# Fitting an antibody to a monooxygenase surface

Let us begin with the surface that the binder covered. On the target, an antibiotic biosynthesis monooxygenase from Undibacterium, helices and strands formed a largely hydrophobic patch, bordered by acidic side chains and accessible backbone.

Here is the target sequence: MFASGYYMTAELRIKDETRVDETLAALLKLASITRTEPGCRLFMLHQDVIDKQHLFLWEGWDNESALATHLAAPHTQTYFALDLTEVLLNVGTAALL

The starting design was an antibody Fv: VH: QVQLVESGGGVVQPGRSLRLSCAASGFTFSDYGMHWVRQAPGKGLEWVALIMSDGGQKYYADSVKGRFTISRDNSKNTVYLQVNTLRAEDTALYYCARGRSGRYLNSAFILDYWGQGTLVTVSS VL: QSVLTQPPSVSAAPGQMVTISCSGSSSNIVVGAVSWYQHLPGTAPKLLIYDKKKRPSGIPDRFSGSKSGTSVTLGITGLQTGDEADYYCGTKDYFRQTLVFGGGTKLTVL

Predicted structure:
Amino acid sequence: MFASGYYMTAELRIKDETRVDETLAALLKLASITRTEPGCRLFMLHQDVIDKQHLFLWEGWDNESALATHLAAPHTQTYFALDLTEVLLNVGTAALL
Amino acid sequence: QVQLVESGGGVVQPGRSLRLSCAASGFTFSDYGMHWVRQAPGKGLEWVALIMSDGGQKYYADSVKGRFTISRDNSKNTVYLQVNTLRAEDTALYYCARGRSGRYLNSAFILDYWGQGTLVTVSS
Amino acid sequence: QSVLTQPPSVSAAPGQMVTISCSGSSSNIVVGAVSWYQHLPGTAPKLLIYDKKKRPSGIPDRFSGSKSGTSVTLGITGLQTGDEADYYCGTKDYFRQTLVFGGGTKLTVL
């Protein structure tokens, strides 16, 4: 269980149904690099078991500034430039302890 | 045809209150988030508030938080903005706008139809 | 606080092309669904482009959008006198769930 910090839940949609496997590979690569960031506590990618184009992203950060640093990072910007997914929603949350 | 008609603007003294209304037609109102956006004389657009389709989620610009309240009545196809403790800097043309989606928050921030606006002038 | 920066004005002759830039940050441009709005004098604002480059039904293809890094660009080709307007970029702030507009760009068609 994670202590206080800044958490993010996001839902993504893979834009092209013919590129699902390519998109998952790119996202798993992003996730593996992201987990090496000093301020990253959690970065988990889950796929909807029915709608394979629908993804959930579960993130944990030391604080909001750590997430802002991640958004500016080259690996993050490279992923978004591929234009493979749409962010459907994102909600910042705090742990209730 | 989507139509949004704002009303309730006028000339008021500082510290007073007004209630702005936006009557919607031509779409299923309860499926969409609704916004207020204002434009002060000679200035650009400034977003004011959003209310999501079920009326449970509301979002405000920092400049109006605590003074303005957005609400909606889905049975009347109307969104409201209660503007309290008015200041000179609140003088603006107030537009009503529809969010493109009622389900996903990020699409709700795309304003696909706008009204003609209602003018609020705060003058001593 | 997120800021979207646009040039205050651009101008060109009928039939020519212009571009209007909108510069921001990773939290509002890179991950955000940027939209462009046209505001003709005396009328309601109108959505031109959403999600950086998509056109709503009824918007001619001489309006286009593109993205590079922390900037988006509106392109208008085949300029007409009726295109003379203010143009605003807008996007959702990733952290605050608020809408941010650029300062606007006045297009003059000479």
């Amino acid at each position: 269980m994670f202590a206080s910090g800044y958490y993010m839940t996001a839902e993504l949609r893979i834009k092209d149904e013919t590129r699902v496997d390519e998109t998952l590979a790119a996202l798993l690569k992003l996730a593996s690099i992201t987990r090496t960031e000093p301020g990253c506590r959690l970065f988990m990618l889950h796929q909807d078991v029915i709608d394979k184009q629908h993804l959930f992203l579960w993130e944990g950060w030391d604080n909001e500034s750590a997430l802002a640093t991640h958004l500016a990072a080259p690996h993050t910007q490279t992923y978004f430039a591929l234009d493979l997914t749409e962010v459907l929603l994102n909600v910042g949350t705090a742990a209730l302890l | 045809q989507v139509q949004l008609v704002e009303s309730g603007g006028g000339v008021v003294q500082p510290g007073r209150s007004l209630r702005l209304s936006c009557a919607a037609s031509g779409f299923t109102f309860s499926d969409y988030g609704m916004h207020w956006v204002r434009q002060a004389p000679g200035k650009g657009l400034e977003w004011v508030a959003l209310i999501m389709s079920d009326g449970g989620q509301k979002y405000y610009a920092d400049s109006v938080k605590g003074r303005f309240t957005i609400s909606r009545d889905n049975s009347k196809n109307t969104v409201y903005l209660q503007v309290n403790t008015l200041r000179a800097e609140d003088t603006a043309l107030y537009y009503c706008a529809r969010g493109r989606s009622g389900r996903y928050l990020n699409s709700a921030f795309i304003l696909d139809y706008w009204g003609q606006g209602t003018l609020v002038t705060v003058s001593s | 606080q997120s800021v979207l920066t646009q040039p205050p004005s651009v101008s060109a002759a009928p039939g020519q092309m212009v571009t209007i830039s909108c510069s921001g940050s990773s939290s509002n441009i890179v991950v955000g669904a940027v939209s462009w709005y046209q505001h003709l004098p005396g009328t309601a604002p109108k959505l031109l482009i959403y999600d950086k480059k998509k056109r709503p039904s009824g918007i001619p293809d001489r309006f286009s959008g593109s993205k590079s890094g922390t900037s988006v660009t509106l392109g208008i080709t085949g300029l007409q006198t009726g295109d003379e307007a203010d143009y605003y970029c807008g996007t959702k702030d990733y952290f605050r769930q608020t809408l941010v507009f650029g300062g606007g760009t006045k297009l003059t068609v000479l």

The structures and binding outcomes we will discuss were all predicted by a model, and none was measured. Numbering runs sequentially along each chain, without an antibody scheme. I will call binder residues heavy or light; residues with neither label belong to the target.

At the start, heavy CDR3 lay along the target strand from V87 to N90. Light CDR3 reached from that strand to the helix carrying L67 and L71, while light CDR1 met A72, Q77 and F80. In each trial, a script mutated the best design so far, which I will call the template.

## 1. Heavy S101K, light A33S and light D93E

None of the three original residues had a steady contact with the target. The result was a predicted gain, and this design became the template. The replacements made no steady contacts either, although light K67 gained a salt bridge to D83 and light S26 traded contact with L71 for a hydrogen bond to Q77. The effect was presumably indirect, and we cannot credit any single mutation.

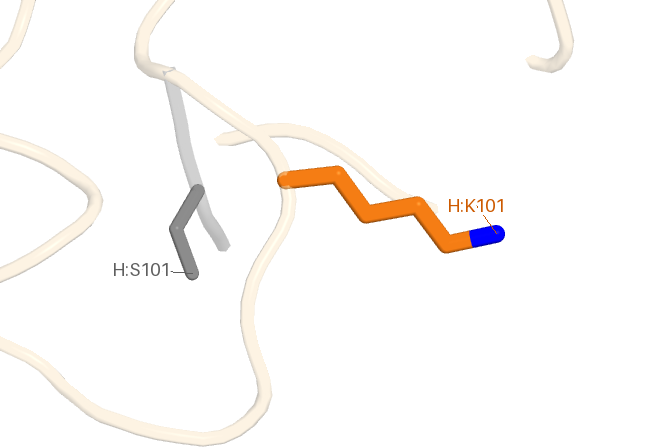
Heavy S101K, with the old side chain gray and the new one orange; target residues, blue in close-ups, are too distant to appear here. Dashes in these pictures mark polar contacts in a single prediction; the description keeps to bonds found in a majority of the models.

## 2. Heavy R103K, heavy I110L and light S26A

Light S26 rested against A72 and hydrogen-bonded to Q77, while neither heavy residue had a lasting contact. The combination was superior by the score and was carried forward. Light A26 kept A72 but had no hydroxyl for Q77. That bond was apparently dispensable, though the contacts do not explain the gain.

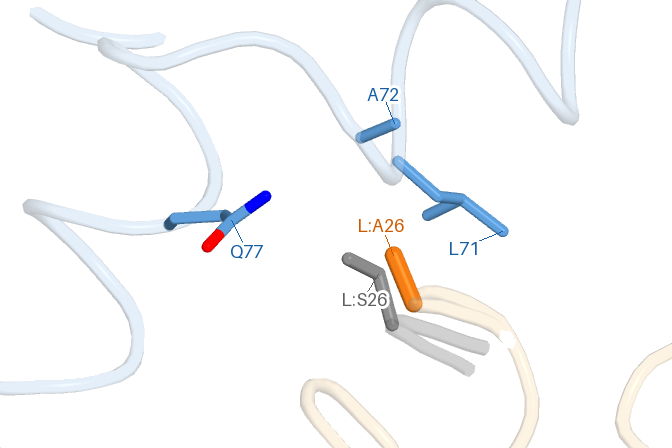
Light S26A with target L71, A72 and Q77.

## 3. Heavy N106S

Heavy N106 lay against L88 and L89, paired its backbone with that of L88, and hydrogen-bonded to N90 and the backbone of V87. Serine was predicted to weaken binding, so the template stood. It bonded to the L88 backbone but lost V87, L89 and N90, probably because a short hydroxyl side chain could not span the partners that the amide had reached.

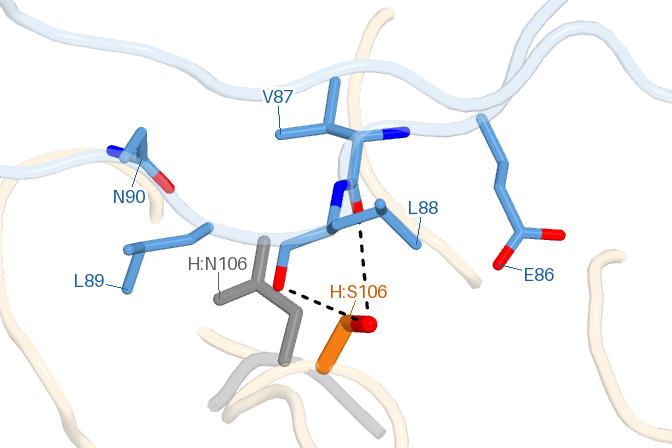
Heavy N106S beside target residues E86 to N90.

## 4. Light V30G

Light V30 sat against Q77 and F80. What would removing its side chain do? The mutation was predicted to strengthen binding and joined the template. Glycine only grazed F80, but light A26 reached L71, light K92 bonded to N90, and light K52 replaced light K53 as a salt-bridge partner of D83. Less bulk or more backbone freedom may have let the surrounding loops settle.

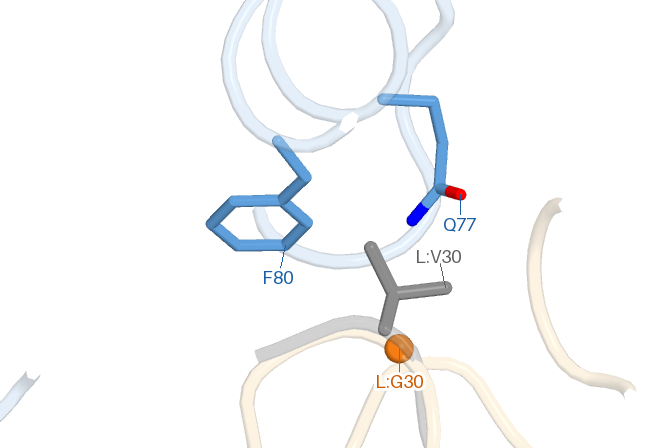
Light V30G with target Q77 and F80.

## 5. Light V31F, K52H and Y94H

Light V31 touched F80, light K52 paired with D83, and light Y94 nestled against M8, L71 and N90. The predicted loss was large, and the mutations were dropped. Light F31 moved to V87 and N90, and light H52 ceded the salt bridge to light K53. Light H94 kept M8, L71 and a backbone bond to N90. Leaving F80 may have mattered, but the causes were entangled.

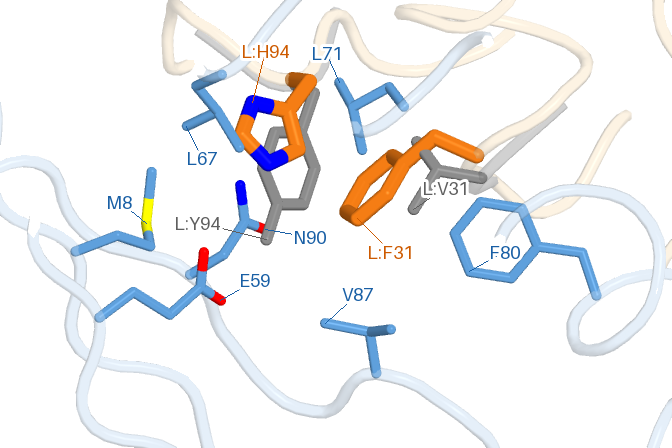
Light Y94H and V31F among target M8, L67, L71, F80, V87 and N90.

## 6. Heavy Y104H, heavy L105V and light F95T

Heavy Y104 and L105 leaned on L88 and L89, respectively, and light F95 sat among Y6, E64, L67, A68 and L71. By the model, this variant was far less likely to bind than the template. Both heavy replacements kept their partners, but light T95 merely brushed the target, and light Y94 lost M8 and L71. That pattern suggests, without proving, that threonine left the hydrophobic site underfilled.

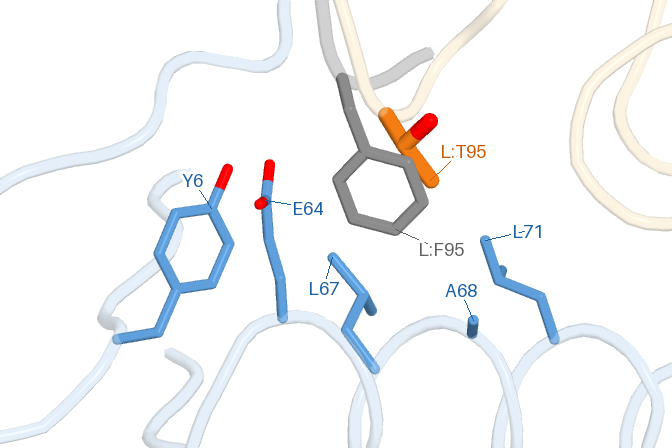
Light F95T with target Y6, E64, L67, A68 and L71.

## 7. Heavy L105S

Here a leucine in contact with L89 became small and polar. Predicted binding was essentially unchanged, and the template kept its leucine. Serine only skimmed L88 and L89, while heavy Y104 and N106 both picked up L89, so these neighbours may have compensated.

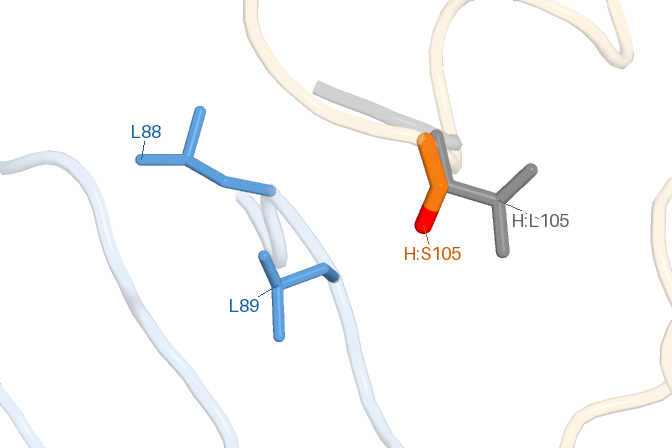
Heavy L105S beside target L88 and L89.

## 8. Heavy Y104S, heavy N106V and light F95K

Heavy Y104 touched L88, heavy N106 bonded along the strand, and light F95 lay between Y6 and the helix. These mutations were expected to hurt greatly and were discarded. The model could not place the binder reliably, so we have no new contacts to read. Losing an amide while introducing charge at a hydrophobic site offers a plausible explanation.

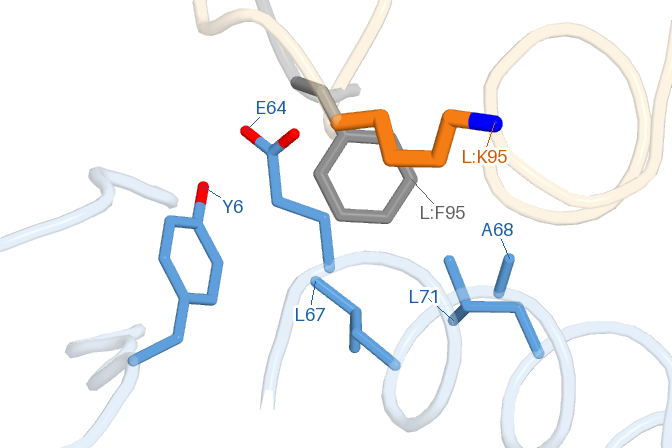
Light F95K with target Y6, E64, L67, A68 and L71.

## 9. Heavy L105F, heavy N106K and light V31I

In the template, heavy L105 met L89, heavy N106 bonded to V87, L88 and N90, and light V31 met F80. The variant was inferior by the score. Heavy F105 kept L89, light I31 added V87, and heavy K106 formed a salt bridge to E86 but lost the V87 and N90 bonds. Light D51 also came close to E86, acid against acid. Those costs may have outweighed the new bridge.

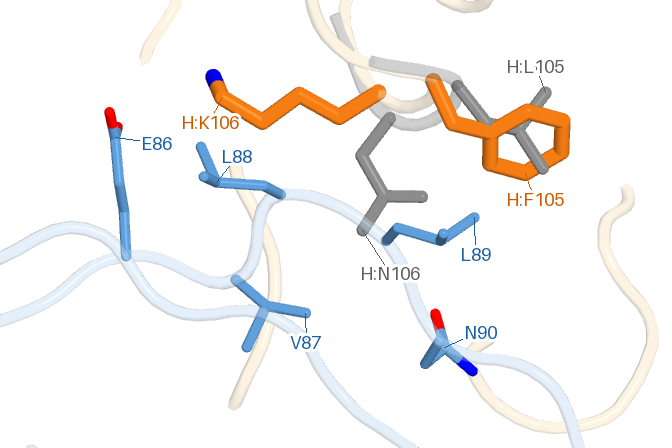
Heavy N106K and L105F along target residues E86 to N90.

## 10. Light F95Y

Now consider adding one hydroxyl to the ring that contacted Y6, E64, L67, A68 and L71. This brought a large predicted loss, and phenylalanine stayed. Tyrosine kept L67 and A68 and bonded to the A68 backbone, but lost Y6, E64 and L71. The likely reading is that accommodating the hydroxyl pulled the ring out of its seat.

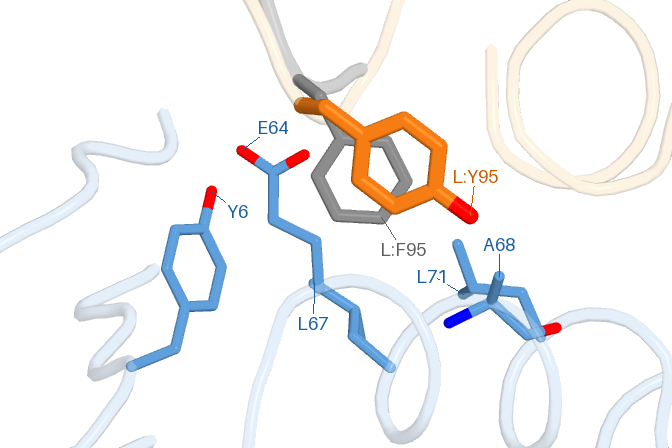
Light F95Y among target Y6, E64, L67, A68 and L71.

## 11. Heavy L105F, heavy N106L and light Y94V

The heavy pair lay along the strand, and light Y94 touched M8, L71 and N90. Together the mutations were predicted to weaken binding sharply, leaving the template in place. Heavy L106 retained the backbone pairing with L88, but its side chain could not hydrogen-bond. Light V94 touched only N90, and light F95 lost L71. Both polar and hydrophobic losses probably contributed.

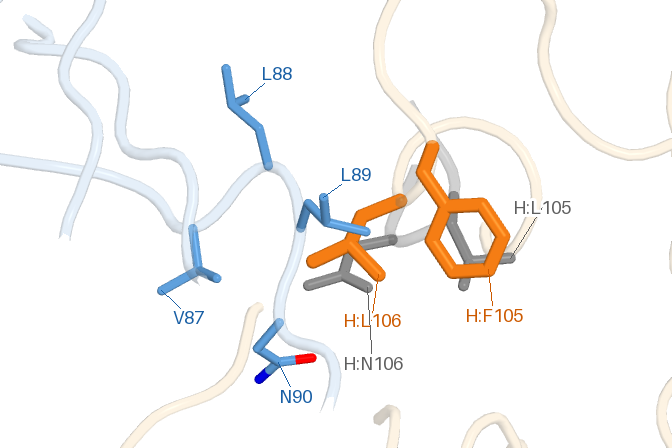
Heavy N106L and L105F along target residues V87 to N90.

## 12. Heavy L105Y, heavy N106Y and light Q97T

Heavy L105 contacted L89, heavy N106 bonded along the strand, and light Q97 bonded to the N90 backbone. By the score, the result was far inferior to the template. No trustworthy arrangement of the complex emerged. Perhaps adjacent tyrosines crowded the strand, or threonine fell short of N90.

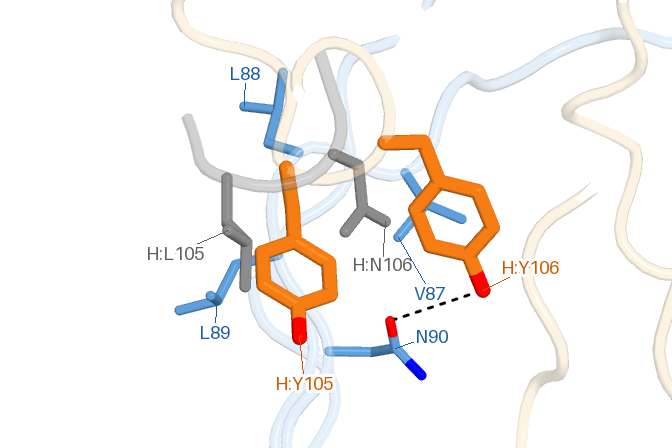
Heavy N106Y and L105Y with target residues V87 to N90.

## 13. Light G30V, K92Y and Y94R

Light G30 grazed F80, light K92 bonded to N90, and light Y94 rested on M8, L71 and N90. This set was expected to hurt badly and was not kept. The binder's position was uncertain. Valine reversed an earlier favourable mutation, and charged arginine probably suited M8 and L71 poorly.

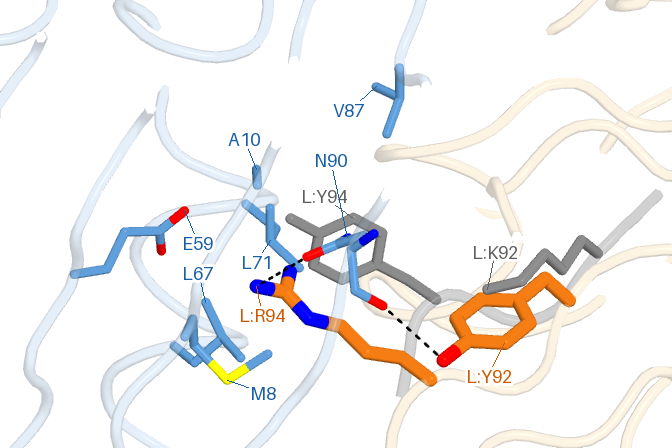
Light Y94R and K92Y with target M8, E59, L67, L71, V87 and N90.

## 14. Heavy Y104L, light Y94T and light F95V

Three aromatic residues changed: heavy Y104 on L88, and light Y94 and F95 across the patch around Y6, M8 and L71. The design was much less likely to bind than the template, by the model, which gave no dependable contacts. The smaller side chains may have left too much hydrophobic surface uncovered.

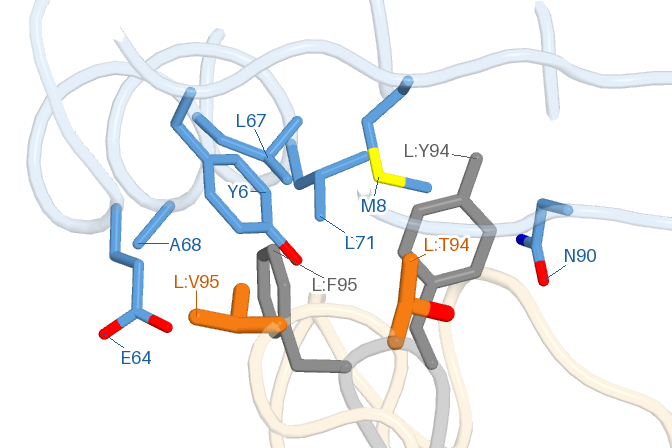
Light F95V and Y94T with target Y6, M8, L67, L71 and N90.

## 15. Light F95V

This time valine alone replaced the ring between Y6 and the helix. It was a predicted loss, and the template was retained. Valine kept E64 and L67 and bonded to Y6 through its backbone, but lost A68 and L71, while heavy N106 lost its N90 bond. Valine was probably too short. Notice that tyrosine had fared worse, so aromaticity alone did not explain the preference.

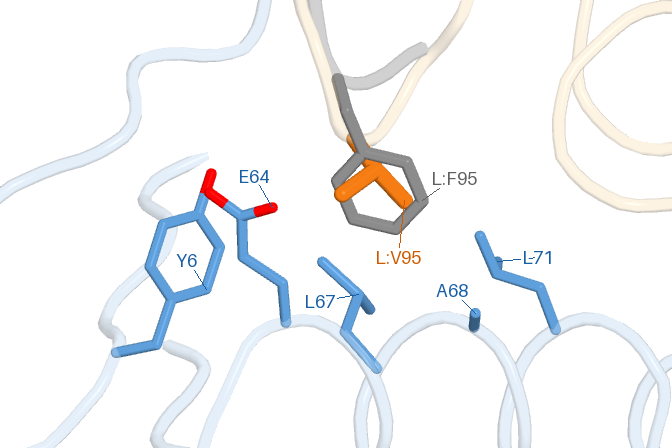
Light F95V with target Y6, E64, L67, A68 and L71.

## 16. Light K92I, F95L and Q97R

Light K92 and Q97 both hydrogen-bonded to N90, and light F95 spanned Y6 and the helix. Binding was predicted to weaken greatly, so none was adopted. Light I92 had no steady contact, and light R97 lay against N90 and V91 without the bond. Light L95 kept L67, A68 and L71 but missed Y6 and E64. Hydrophobic contact apparently could not make up for these losses.

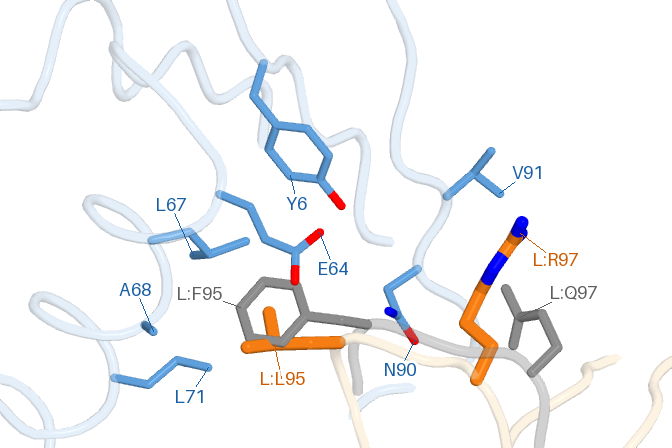
Light F95L and Q97R with target Y6, L67, A68, L71, N90 and V91.

## 17. Heavy N106F, light Y94Q and light F95Y

Heavy N106 bonded to the strand, while light Y94 and F95 shared L71 and touched M8 and Y6, respectively. Against the template, the predicted loss was large, and the model settled on no reliable placement. Light F95Y had been costly alone, and the other mutations may have added to the disruption.

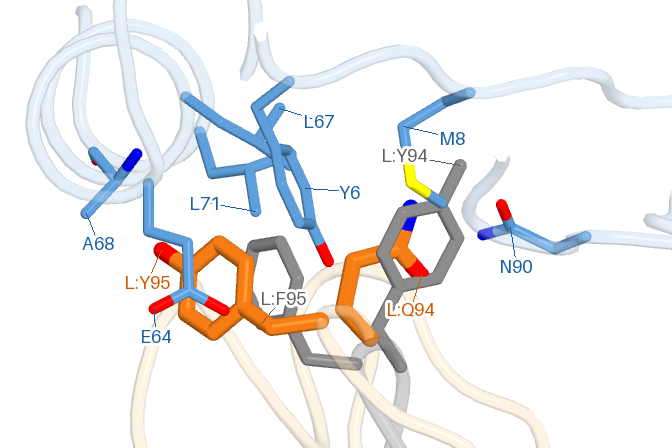
Light F95Y and Y94Q with target Y6, M8, L67, L71 and N90.

## 18. Light G30Y, K52R and R96K

Light G30 lightly touched F80, while light K52 and R96 formed salt bridges with D83 and E64, respectively. The variant was far inferior by the score and was set aside, its contacts unresolved. Since both charges were preserved, bulk in place of glycine is a reasonable suspect, though altered salt-bridge geometry could also have mattered.

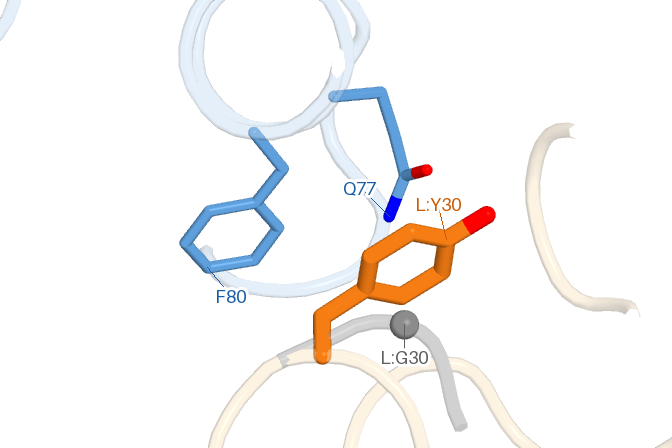
Light G30Y with target Q77 and F80.

## What this target wants from a binder

The best design came from trial 4 and was far superior to the start by the score, with a confidently predicted interface. It carried heavy S101K, R103K and I110L, together with light S26A, V30G, A33S and D93E.

Here is its sequence: VH: QVQLVESGGGVVQPGRSLRLSCAASGFTFSDYGMHWVRQAPGKGLEWVALIMSDGGQKYYADSVKGRFTISRDNSKNTVYLQVNTLRAEDTALYYCARGRKGKYLNSAFLLDYWGQGTLVTVSS VL: QSVLTQPPSVSAAPGQMVTISCSGSASNIGVGSVSWYQHLPGTAPKLLIYDKKKRPSGIPDRFSGSKSGTSVTLGITGLQTGDEADYYCGTKEYFRQTLVFGGGTKLTVL

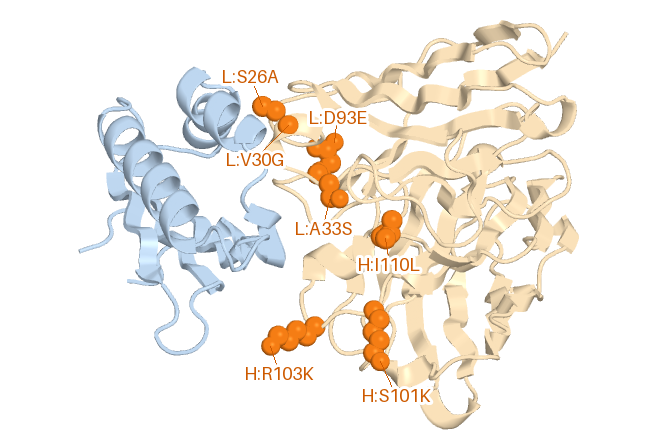
The final complex, with the target pale blue, the binder pale orange and side chains that differ from the start as orange spheres.

So what should we take away? On the hydrophobic patch, the predictions favoured phenylalanine at light 95, reaching from Y6 to L71; tyrosine and valine each fared worse as single mutations. They also favoured keeping light Y94 over M8 and L71, although it was only ever changed alongside other residues.

Along the strand, they favoured the amide of heavy N106, bonded to V87 and N90. Light K92 and Q97 added bonds to N90, heavy Y104 covered L88, and heavy 105 tolerated serine. Around the rim, light V31 met F80, and light K52 and R96 offered positive charges to D83 and E64, though their separate contributions were untested. At light 30, glycine was preferred to valine.

The predictions therefore favour preserving the light CDR3 rings and the strand hydrogen bonds while adjusting their surroundings. They argue against bulk at light 30, against small or polar replacements for those rings, and against giving up a close fit for one new hydrogen bond or salt bridge.